Minibinder substitutions against a Woesearchaeota phosphoribosyltransferase

The target was a phosphoribosyltransferase from a Candidatus Woesearchaeota archaeon.

Target sequence: MIFKDRHEAGQQLARELSKYKNKKDVIVLGIPRGGVEVAFNIAKTLKVPLSIVVTKKIGHPFESEFAIGAVSPGGHYSINKQYQAEAGEGYIKNTIKELTKEINRRYKEYTNEKLPKLKNKIVILVDDGLATGFTMLSAVEYVQSQNPKKIIVAIPVAAQDSFEKVKAAANEVVCLQIPVFFAAVGGFYQNFMQLEDEEVKYYLKEGKKYC

Starting binder, the first template: SDVLDVVVKRRVDRNGNRYLVVKIRFSRPPFDAAAELFRRFGDGDDDELQRIIDDFGYDDVDVSDYELVDYEFPDNGDRTVIILLRKLRPKPRR

Here is the predicted structure of the unmutated complex.
């Protein structure tokens, strides 16, 4: 199955989450940038608040574009243990520190708000897919640190290994597809255009109209 | 061909293991081409990867000397794949 776009994927996920419609203690958190479009469609349908979890990938020392982990707010992170010793504790610690600062700056640029209060909330974390799962796992770690009532992960498509890791970390996972052959998230969408920062801001603003 | 650019970097870790980092940029989303490339490589058929590398001037690289360690789509498959290869160790002769 191939989704037409992130709007369709979000609409399908929202149907699977209908039991959370109009719930006062539910919040949807999208992972920018593409995850916000999926999350908007869920939050709009459920009529619940929408916010974001800014994440940044940890690059391999040999190649910064090759992700070996990810960081979320507060310096919460997930890292591939296979590369942890090779990268070195100093590199990882310093990288997390710098990425945490950038995460805080980016969050303020997108929202101009304080981080949402997640204590005792049912939190629905959303991305447009799970390849390695680093970004989602780091986001789950962050949300767990905020003492939520429940953590739900909602994603349209996931690699099998990443699905299992996320399923072990969250209270509930709603996933539409776990394909046998997985190369990249974009391969499961007919239209997978990169979202711009202004589109993220647009969805955050528009989301307020529905809750 | 949809391949626009290839960059090959040589790296060595603390233990002396040798690596190639192969970054391929495509003119369009590489989903089908990348899937086929990795399927063939998994079957021991490295001819396509070797040809891509050769076409961009890396005649001194023999992909058959390496094993696939991992790969990544840093733009979620928009244009780019990065392939990490580790040099195979020769077996000791007895």
């Amino acid at each position: 199955m191939i989704f037409k776009d992130r709007h369709e994927a979000g609409q399908q996920l929202a149907r699977e989450l209908s039991k959370y419609k109009n719930k006062k203690d539910v919040i949807v958190l999208g992972i920018p940038r593409g995850g916000v479009e999926v999350a908007f469609n869920i939050a709009k349908t459920l009529k619940v608040p929408l916010s974001i979890v800014v994440t940044k990938k940890i690059g391999h020392p040999f190649e910064s574009e090759f992700a070996i982990g990810a960081v979320s707010p507060g310096g919460h992170y997930s890292i591939n243990k296979q590369y942890q010793a090779e990268a070195g504790e100093g590199y990882i610690k310093n990288t997390i520190k710098e990425l945490t600062k950038e995460i805080n700056r980016r969050y303020k640029e997108y929202t101009n708000e304080k981080l949402p209060k997640l204590k005792n909330k049912i939190v629905i974390l959303v991305d447009d897919g799970l390849a390695t799962g680093f970004t989602m796992l780091s986001a789950v770690e962050y949300v767990q640190s905020q003492n939520p009532k429940k953590i739900i992960v909602a994603i349209p498509v996931a690699a099998q290994d990443s699905f299992e890791k996320v399923k072990a970390a969250a209270n509930e996972v709603v996933c539409l597809q776990i394909p046998v052959f997985f190369a990249a998230v974009g391969g499961f969408y007919q239209n997978f255009m990169q979202l711009e920062d202004e589109e993220v801001k647009y969805y955050l603003k528009e989301g307020k109209k529905y809750c | 061909s949809d391949v626009l650019d290839v960059v090959v970097k040589r790296r060595v870790d603390r233990n002396g293991n040798r690596y190639l980092v192969v970054k391929i940029r495509f003119s369009r989303p590489p989903f089908d081409a990348a899937a086929e490339l990795f399927r063939r490589f998994g079957d021991g058929d490295d001819d396509e990867l070797q040809r891509i590398i050769d076409d961009f001037g890396y005649d001194d690289v023999d992909v058959s000397d390496y094993e696939l360690v991992d790969y990544e789509f840093p733009d979620n498959g928009d244009r780019t794949v990065i392939i990490l290869l580790r040099k195979l160790r020769p077996k000791p002769r007895r």

All structures and effects below were computed, and none came from binding measurements.

Step 1 introduced p.Asp70Ile/p.Tyr71Val/p.Pro74Arg. Binder Asp70, on strand 3, lay against target Phe66 and hydrogen-bonded to target Tyr83. Tyr71 grazed the target, and loop residue Pro74 met target Glu65. The mutant was predicted to bind far less avidly than the template. No reliable complex emerged, though isoleucine could not have kept the hydrogen bond.

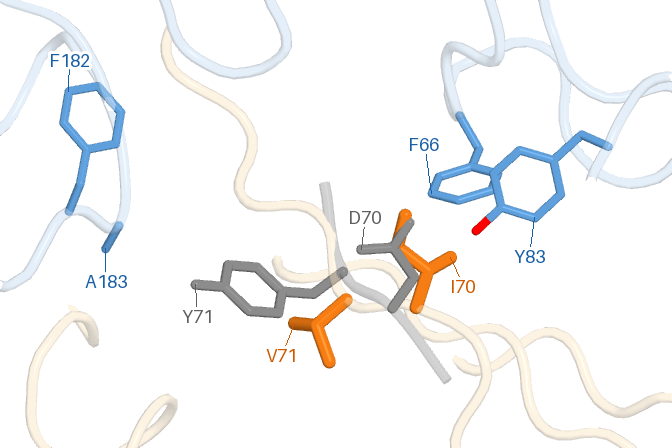
Binder p.Asp70Ile/p.Tyr71Val near target Phe66, Tyr83, Phe182 and Ala183, with old side chains gray, new ones orange and target residues blue. The close-ups each come from a single predicted structure, whose polar contacts are dashed; the text follows the consensus of the predictions, so the two can differ.

Step 2 made p.Arg11Leu/p.Phe31Tyr/p.Glu72Lys. Arg11, on strand 1, touched target Phe62 and bonded to its backbone, while loop residue Phe31 covered target Ala184, Gly186 and Gly187. Glu72 contacted target Phe66 and paired with target Lys57. These changes left a much weaker predicted binder, with no dependable placement. Lys72 may have repelled target Lys57.

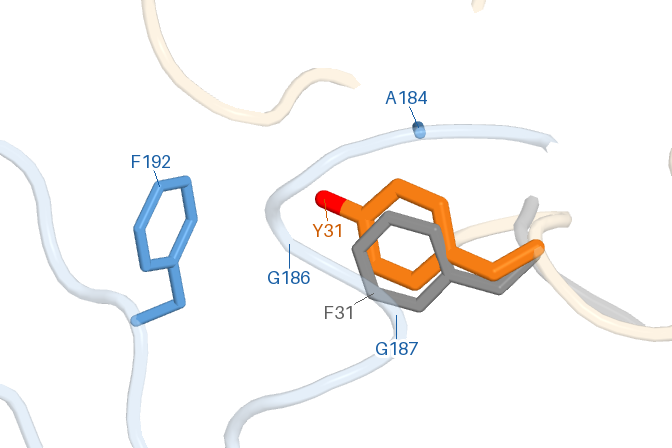
Binder p.Phe31Tyr near target Ala184, Gly186, Gly187 and Phe192.

In step 3, p.Arg11Gly/p.Gly77Ala/p.Leu84Val replaced Arg11 at target Phe62, Gly77 at the fringe of target Ala184, and Leu84, which rested on target Phe66 and Tyr83 from strand 4. The combination was expected to impair binding severely. Its position was uncertain, but shortening two side chains plausibly uncovered the target's rings.

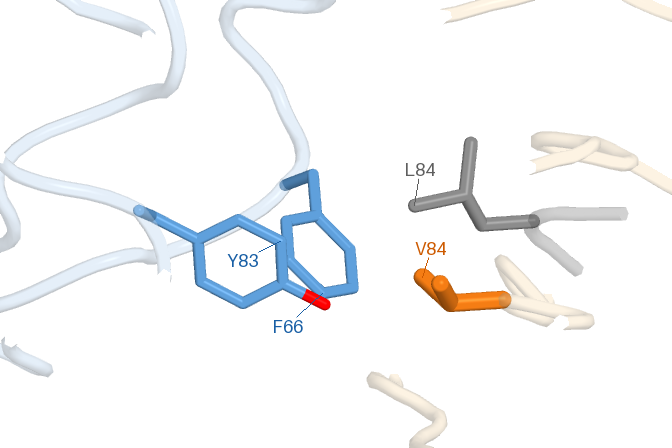
Binder p.Leu84Val near target Phe66 and Tyr83.

Step 4, p.Arg11Lys/p.Val12Thr/p.Asp70Arg, altered two residues touching target Phe62, Val12 only lightly, and the partner of target Tyr83. The variant was modelled as binding more weakly than the template. Lys11 kept the packing without the backbone bond, and Thr12 made no lasting contact. Arg70 reached the backbone of target Ala67 but no longer bonded to target Tyr83. Binder Asn76 also lost its backbone bond to target Gly186, and Leu84 left target Tyr83, suggesting a shifted fit.

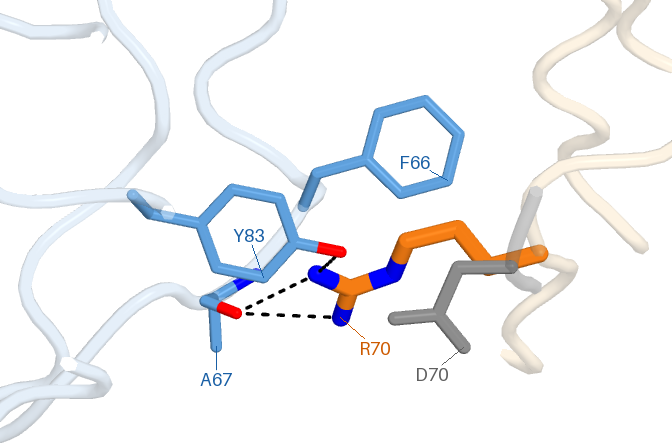
Binder p.Asp70Arg near target Phe66, Ala67 and Tyr83.

Step 5 applied p.Arg11Ile/p.Pro74Arg to the contacts with target Phe62 and Glu65. The mutant was expected to bind less avidly than the template, and could not be placed with confidence. Arginine beside an acid looked attractive, but its bulk may not have suited this loop.

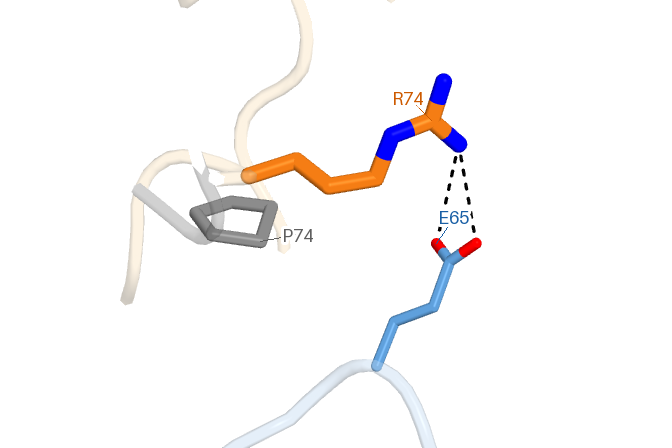
Binder p.Pro74Arg near target Glu65.

Step 6 was p.Val21Leu/p.Tyr71Leu/p.Leu84Lys. Val21, on strand 2, touched target Glu63, Tyr71 brushed target Phe66, and Leu84 covered target Phe66 and Tyr83. The set left predicted binding much weaker, with no trustworthy pose. Burying a lysine charge against those rings was one possible cost.

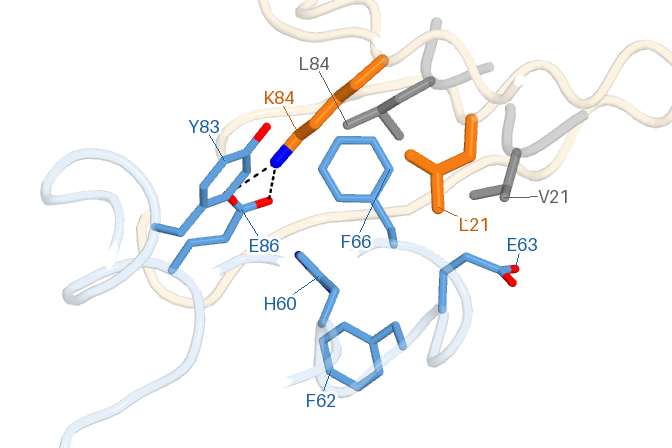
Binder p.Val21Leu/p.Leu84Lys near target Phe62, Glu63, Phe66 and Tyr83.

Step 7, p.Asp70Pro/p.Tyr71Phe, changed the hydrogen-bond partner of target Tyr83 and its barely engaged neighbour. The pair was predicted to impair binding heavily, and the complex was unresolved. Proline lacks a backbone NH and may have distorted strand 3, besides removing the bond.

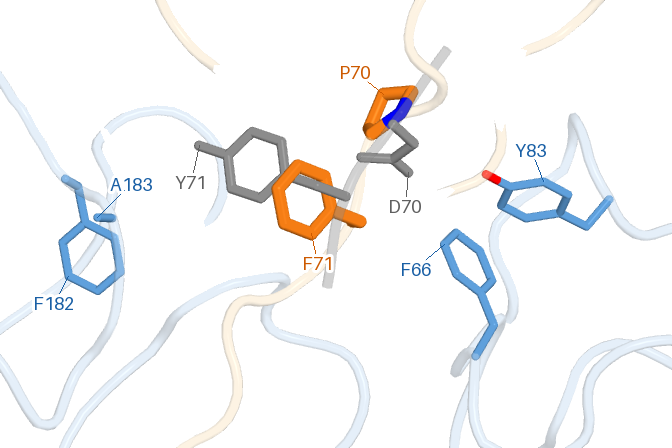
Binder p.Asp70Pro/p.Tyr71Phe near target Phe66, Tyr83, Phe182 and Ala183.

Step 8 combined p.Lys9Arg/p.Arg14Gln/p.Gly77Ser. Lys9 formed a salt bridge from strand 1 to target Glu63, while loop residues Arg14 and Gly77 skimmed target Gly88 and Ala184, respectively. The variant showed weaker computed binding than the template. No reliable contacts were available to explain why.

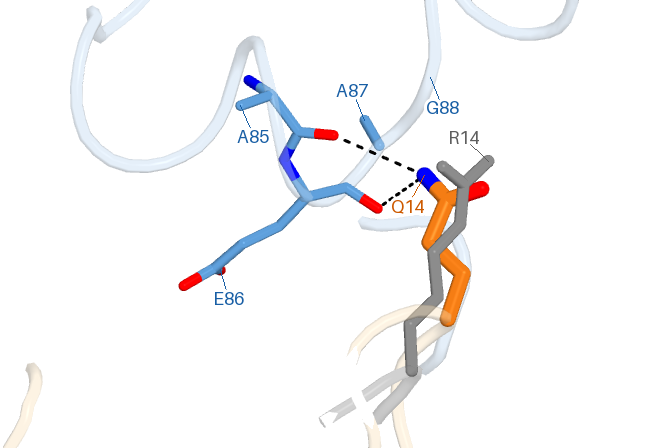
Binder p.Arg14Gln near target Ala85, Glu86, Ala87 and Gly88.

Step 9 made p.Asp13His/p.Asp70Asn. Asp13 sat near the like charge of target Glu86, and Asp70 bonded to target Tyr83. The mutant was predicted to bind less avidly than the template. His13 packed against target Phe62 and Glu86 and bonded to the latter's backbone, but Asn70 kept only target Phe66. Lost bonds to target Tyr83 and Gly186 and a broken Lys9 salt bridge perhaps outweighed the gains.

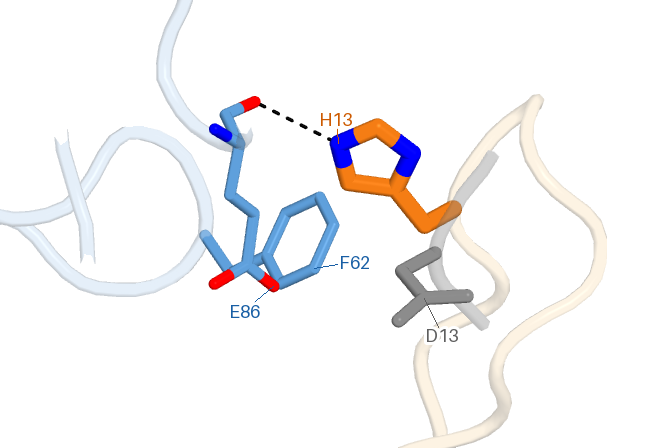
Binder p.Asp13His near target Phe62 and Glu86.

Step 10 tested p.Glu72Gln alone, at the strand 3 residue touching target Lys57 and Phe66. It left a much stronger predicted binder, which became the template. Gln72 gave up the salt bridge, stayed on target Phe66, and added packing and a backbone hydrogen bond at target Ala67. Binder Tyr19 also gained a bond to target Glu86. A neutral amide can donate hydrogen bonds and is cheaper to bury than a carboxylate, which probably suited this site.

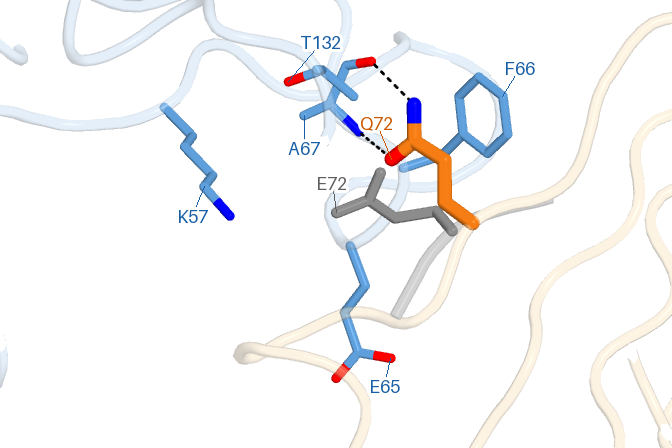
Binder p.Glu72Gln near target Lys57, Glu65, Phe66, Ala67 and Thr132.

Step 11 introduced p.Gln72Ser/p.Ile82Leu. Gln72 held target Phe66 and Ala67, and Ile82, on strand 4, lay across target Glu63, Glu65 and Phe66. The pair was expected to impair binding greatly. Leu82 kept the same partners, whereas Ser72 lost target Ala67. Serine was probably too short, although leucine's different shape may have contributed.

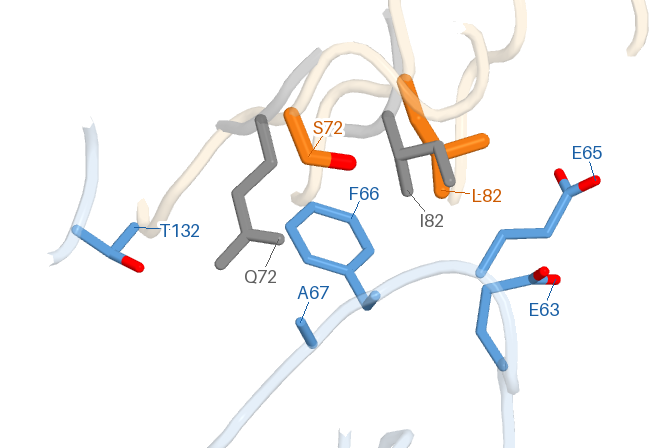
Binder p.Gln72Ser/p.Ile82Leu near target Glu63, Glu65, Phe66 and Ala67.

Step 12, p.Arg11Lys/p.Tyr19Arg, changed two residues resting on target Phe62, with Tyr19 also bonding from strand 2 to target Glu86. The variant showed stronger modelled binding than the template and replaced it. Both new residues stayed on target Phe62, and Arg19 formed a salt bridge with target Glu86, where binder Arg14 now packed too. The charge pair was a plausible source of the gain, though it was not tested alone.

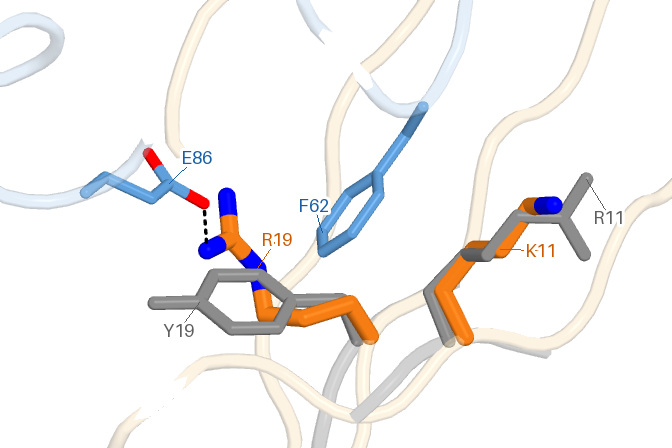
Binder p.Arg11Lys/p.Tyr19Arg near target Phe62 and Glu86.

Step 13 applied p.Arg25Lys/p.Ser27Asp to strand 2 and the following loop, at residues without stable target contacts. The mutant was predicted to bind about as well as the template, which was retained. The new side chains also stayed clear of the target, presumably explaining the indifference.

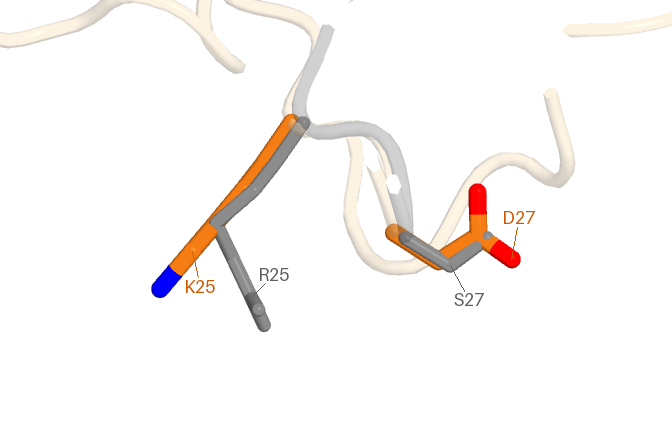
Binder p.Arg25Lys/p.Ser27Asp, with no target residue close enough to draw.

Step 14 made p.Phe31Tyr/p.Phe38Leu/p.Pro74Ala. Phe31 covered target Ala184, Gly186 and Gly187, helix residue Phe38 lay off the interface, and Pro74 touched target Glu65. The set left a stronger predicted binder and became the template. Ala74 kept its contact and Leu38 made none. Tyr31 preserved the packing and bonded to the backbone of target Gly186, as did binder Asp78. The added hydroxyl may have helped, which would put the loss in step 2 down to its companions.

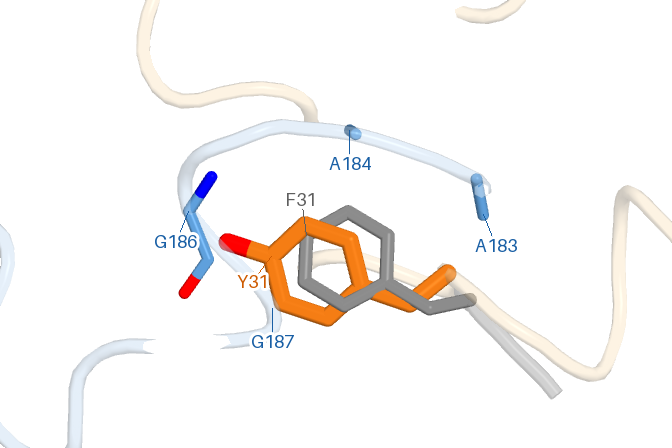
Binder p.Phe31Tyr near target Ala183, Ala184, Gly186 and Gly187.

Step 15 was p.Lys23Arg/p.Asp70Phe/p.Asp75Glu. Lys23, on strand 2, formed salt bridges with target Glu63 and Glu65, Asp70 bonded to target Tyr83, and loop residue Asp75 paired with target Lys57. The substitutions were expected to impair binding sharply, and gave no credible pose. Two preserved charge, leaving the bulky, nonpolar Phe70 as the likeliest, though unproven, cause.

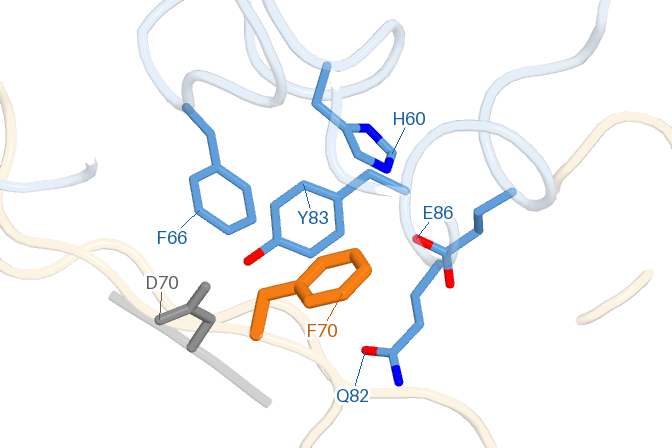
Binder p.Asp70Phe near target His60, Phe66, Gln82, Tyr83 and Glu86.

Step 16, p.Lys23Asp/p.Tyr31Leu/p.Asp70Ala, replaced the partners of target Glu63 and Glu65, Gly186, and Tyr83, respectively. The variant showed weaker predicted binding than the template. Asp23 faced the like charge of target Glu63, Leu31 touched only target Gly187, and Ala70 only target Phe66. Each gave up a polar interaction, so all three could have contributed.

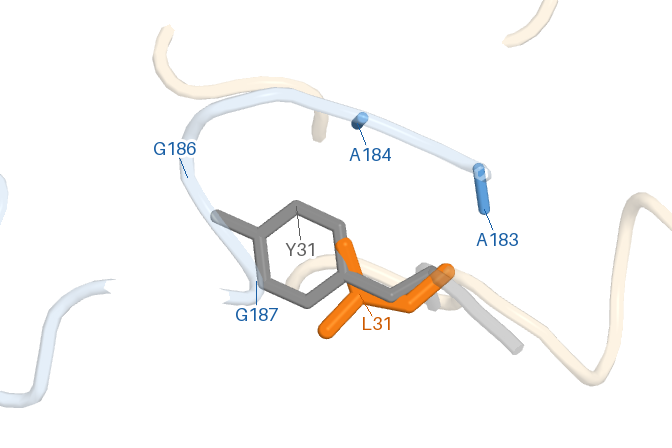
Binder p.Tyr31Leu near target Ala183, Ala184, Gly186 and Gly187.

The best design came from step 14 and carried p.Arg11Lys/p.Tyr19Arg/p.Phe31Tyr/p.Phe38Leu/p.Glu72Gln/p.Pro74Ala. It had a confidently modelled interface and was predicted to bind far better than the starting binder.

Final sequence: SDVLDVVVKRKVDRNGNRRLVVKIRFSRPPYDAAAELLRRFGDGDDDELQRIIDDFGYDDVDVSDYELVDYQFADNGDRTVIILLRKLRPKPRR

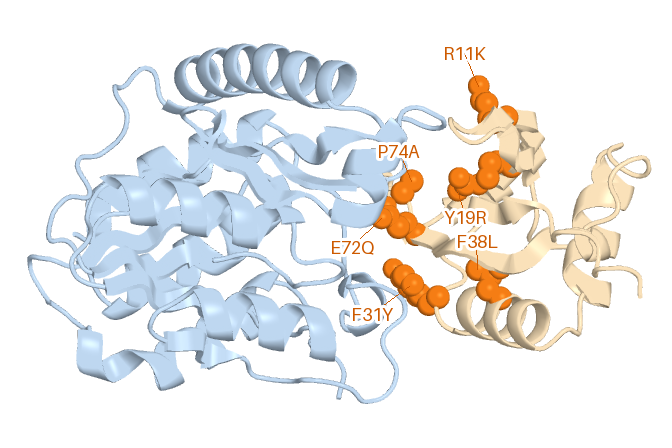
The whole final complex, with the target pale blue, the binder pale orange and side chains that differ from the start as orange spheres.

Overall, the predictions favored a binder sheet covering target Phe62, Phe66 and Tyr83, with Ile82 and Leu84 supplying nonpolar packing. The clearest preference, and the only one isolated, was for glutamine at binder position 72, long enough to bond to the backbone of target Ala67. The target's Glu63, Glu65 and Glu86 were matched by basic binder residues Lys9, Lys23 and Arg19, and its Lys57 by Asp75. Its small residues from Ala183 to Gly187 accommodated the binder's aromatic Phe73 and Tyr31, the latter also bonding to the backbone.

The predictions also favored keeping binder Asp70 opposite target Tyr83, since every variant replacing it fared worse, although each carried other substitutions. With the same caveat, they argued against lysine or serine at binder position 72, valine or lysine at 84, arginine at 74, aspartate at 23, leucine at 31, and glycine or branched nonpolar residues at 11.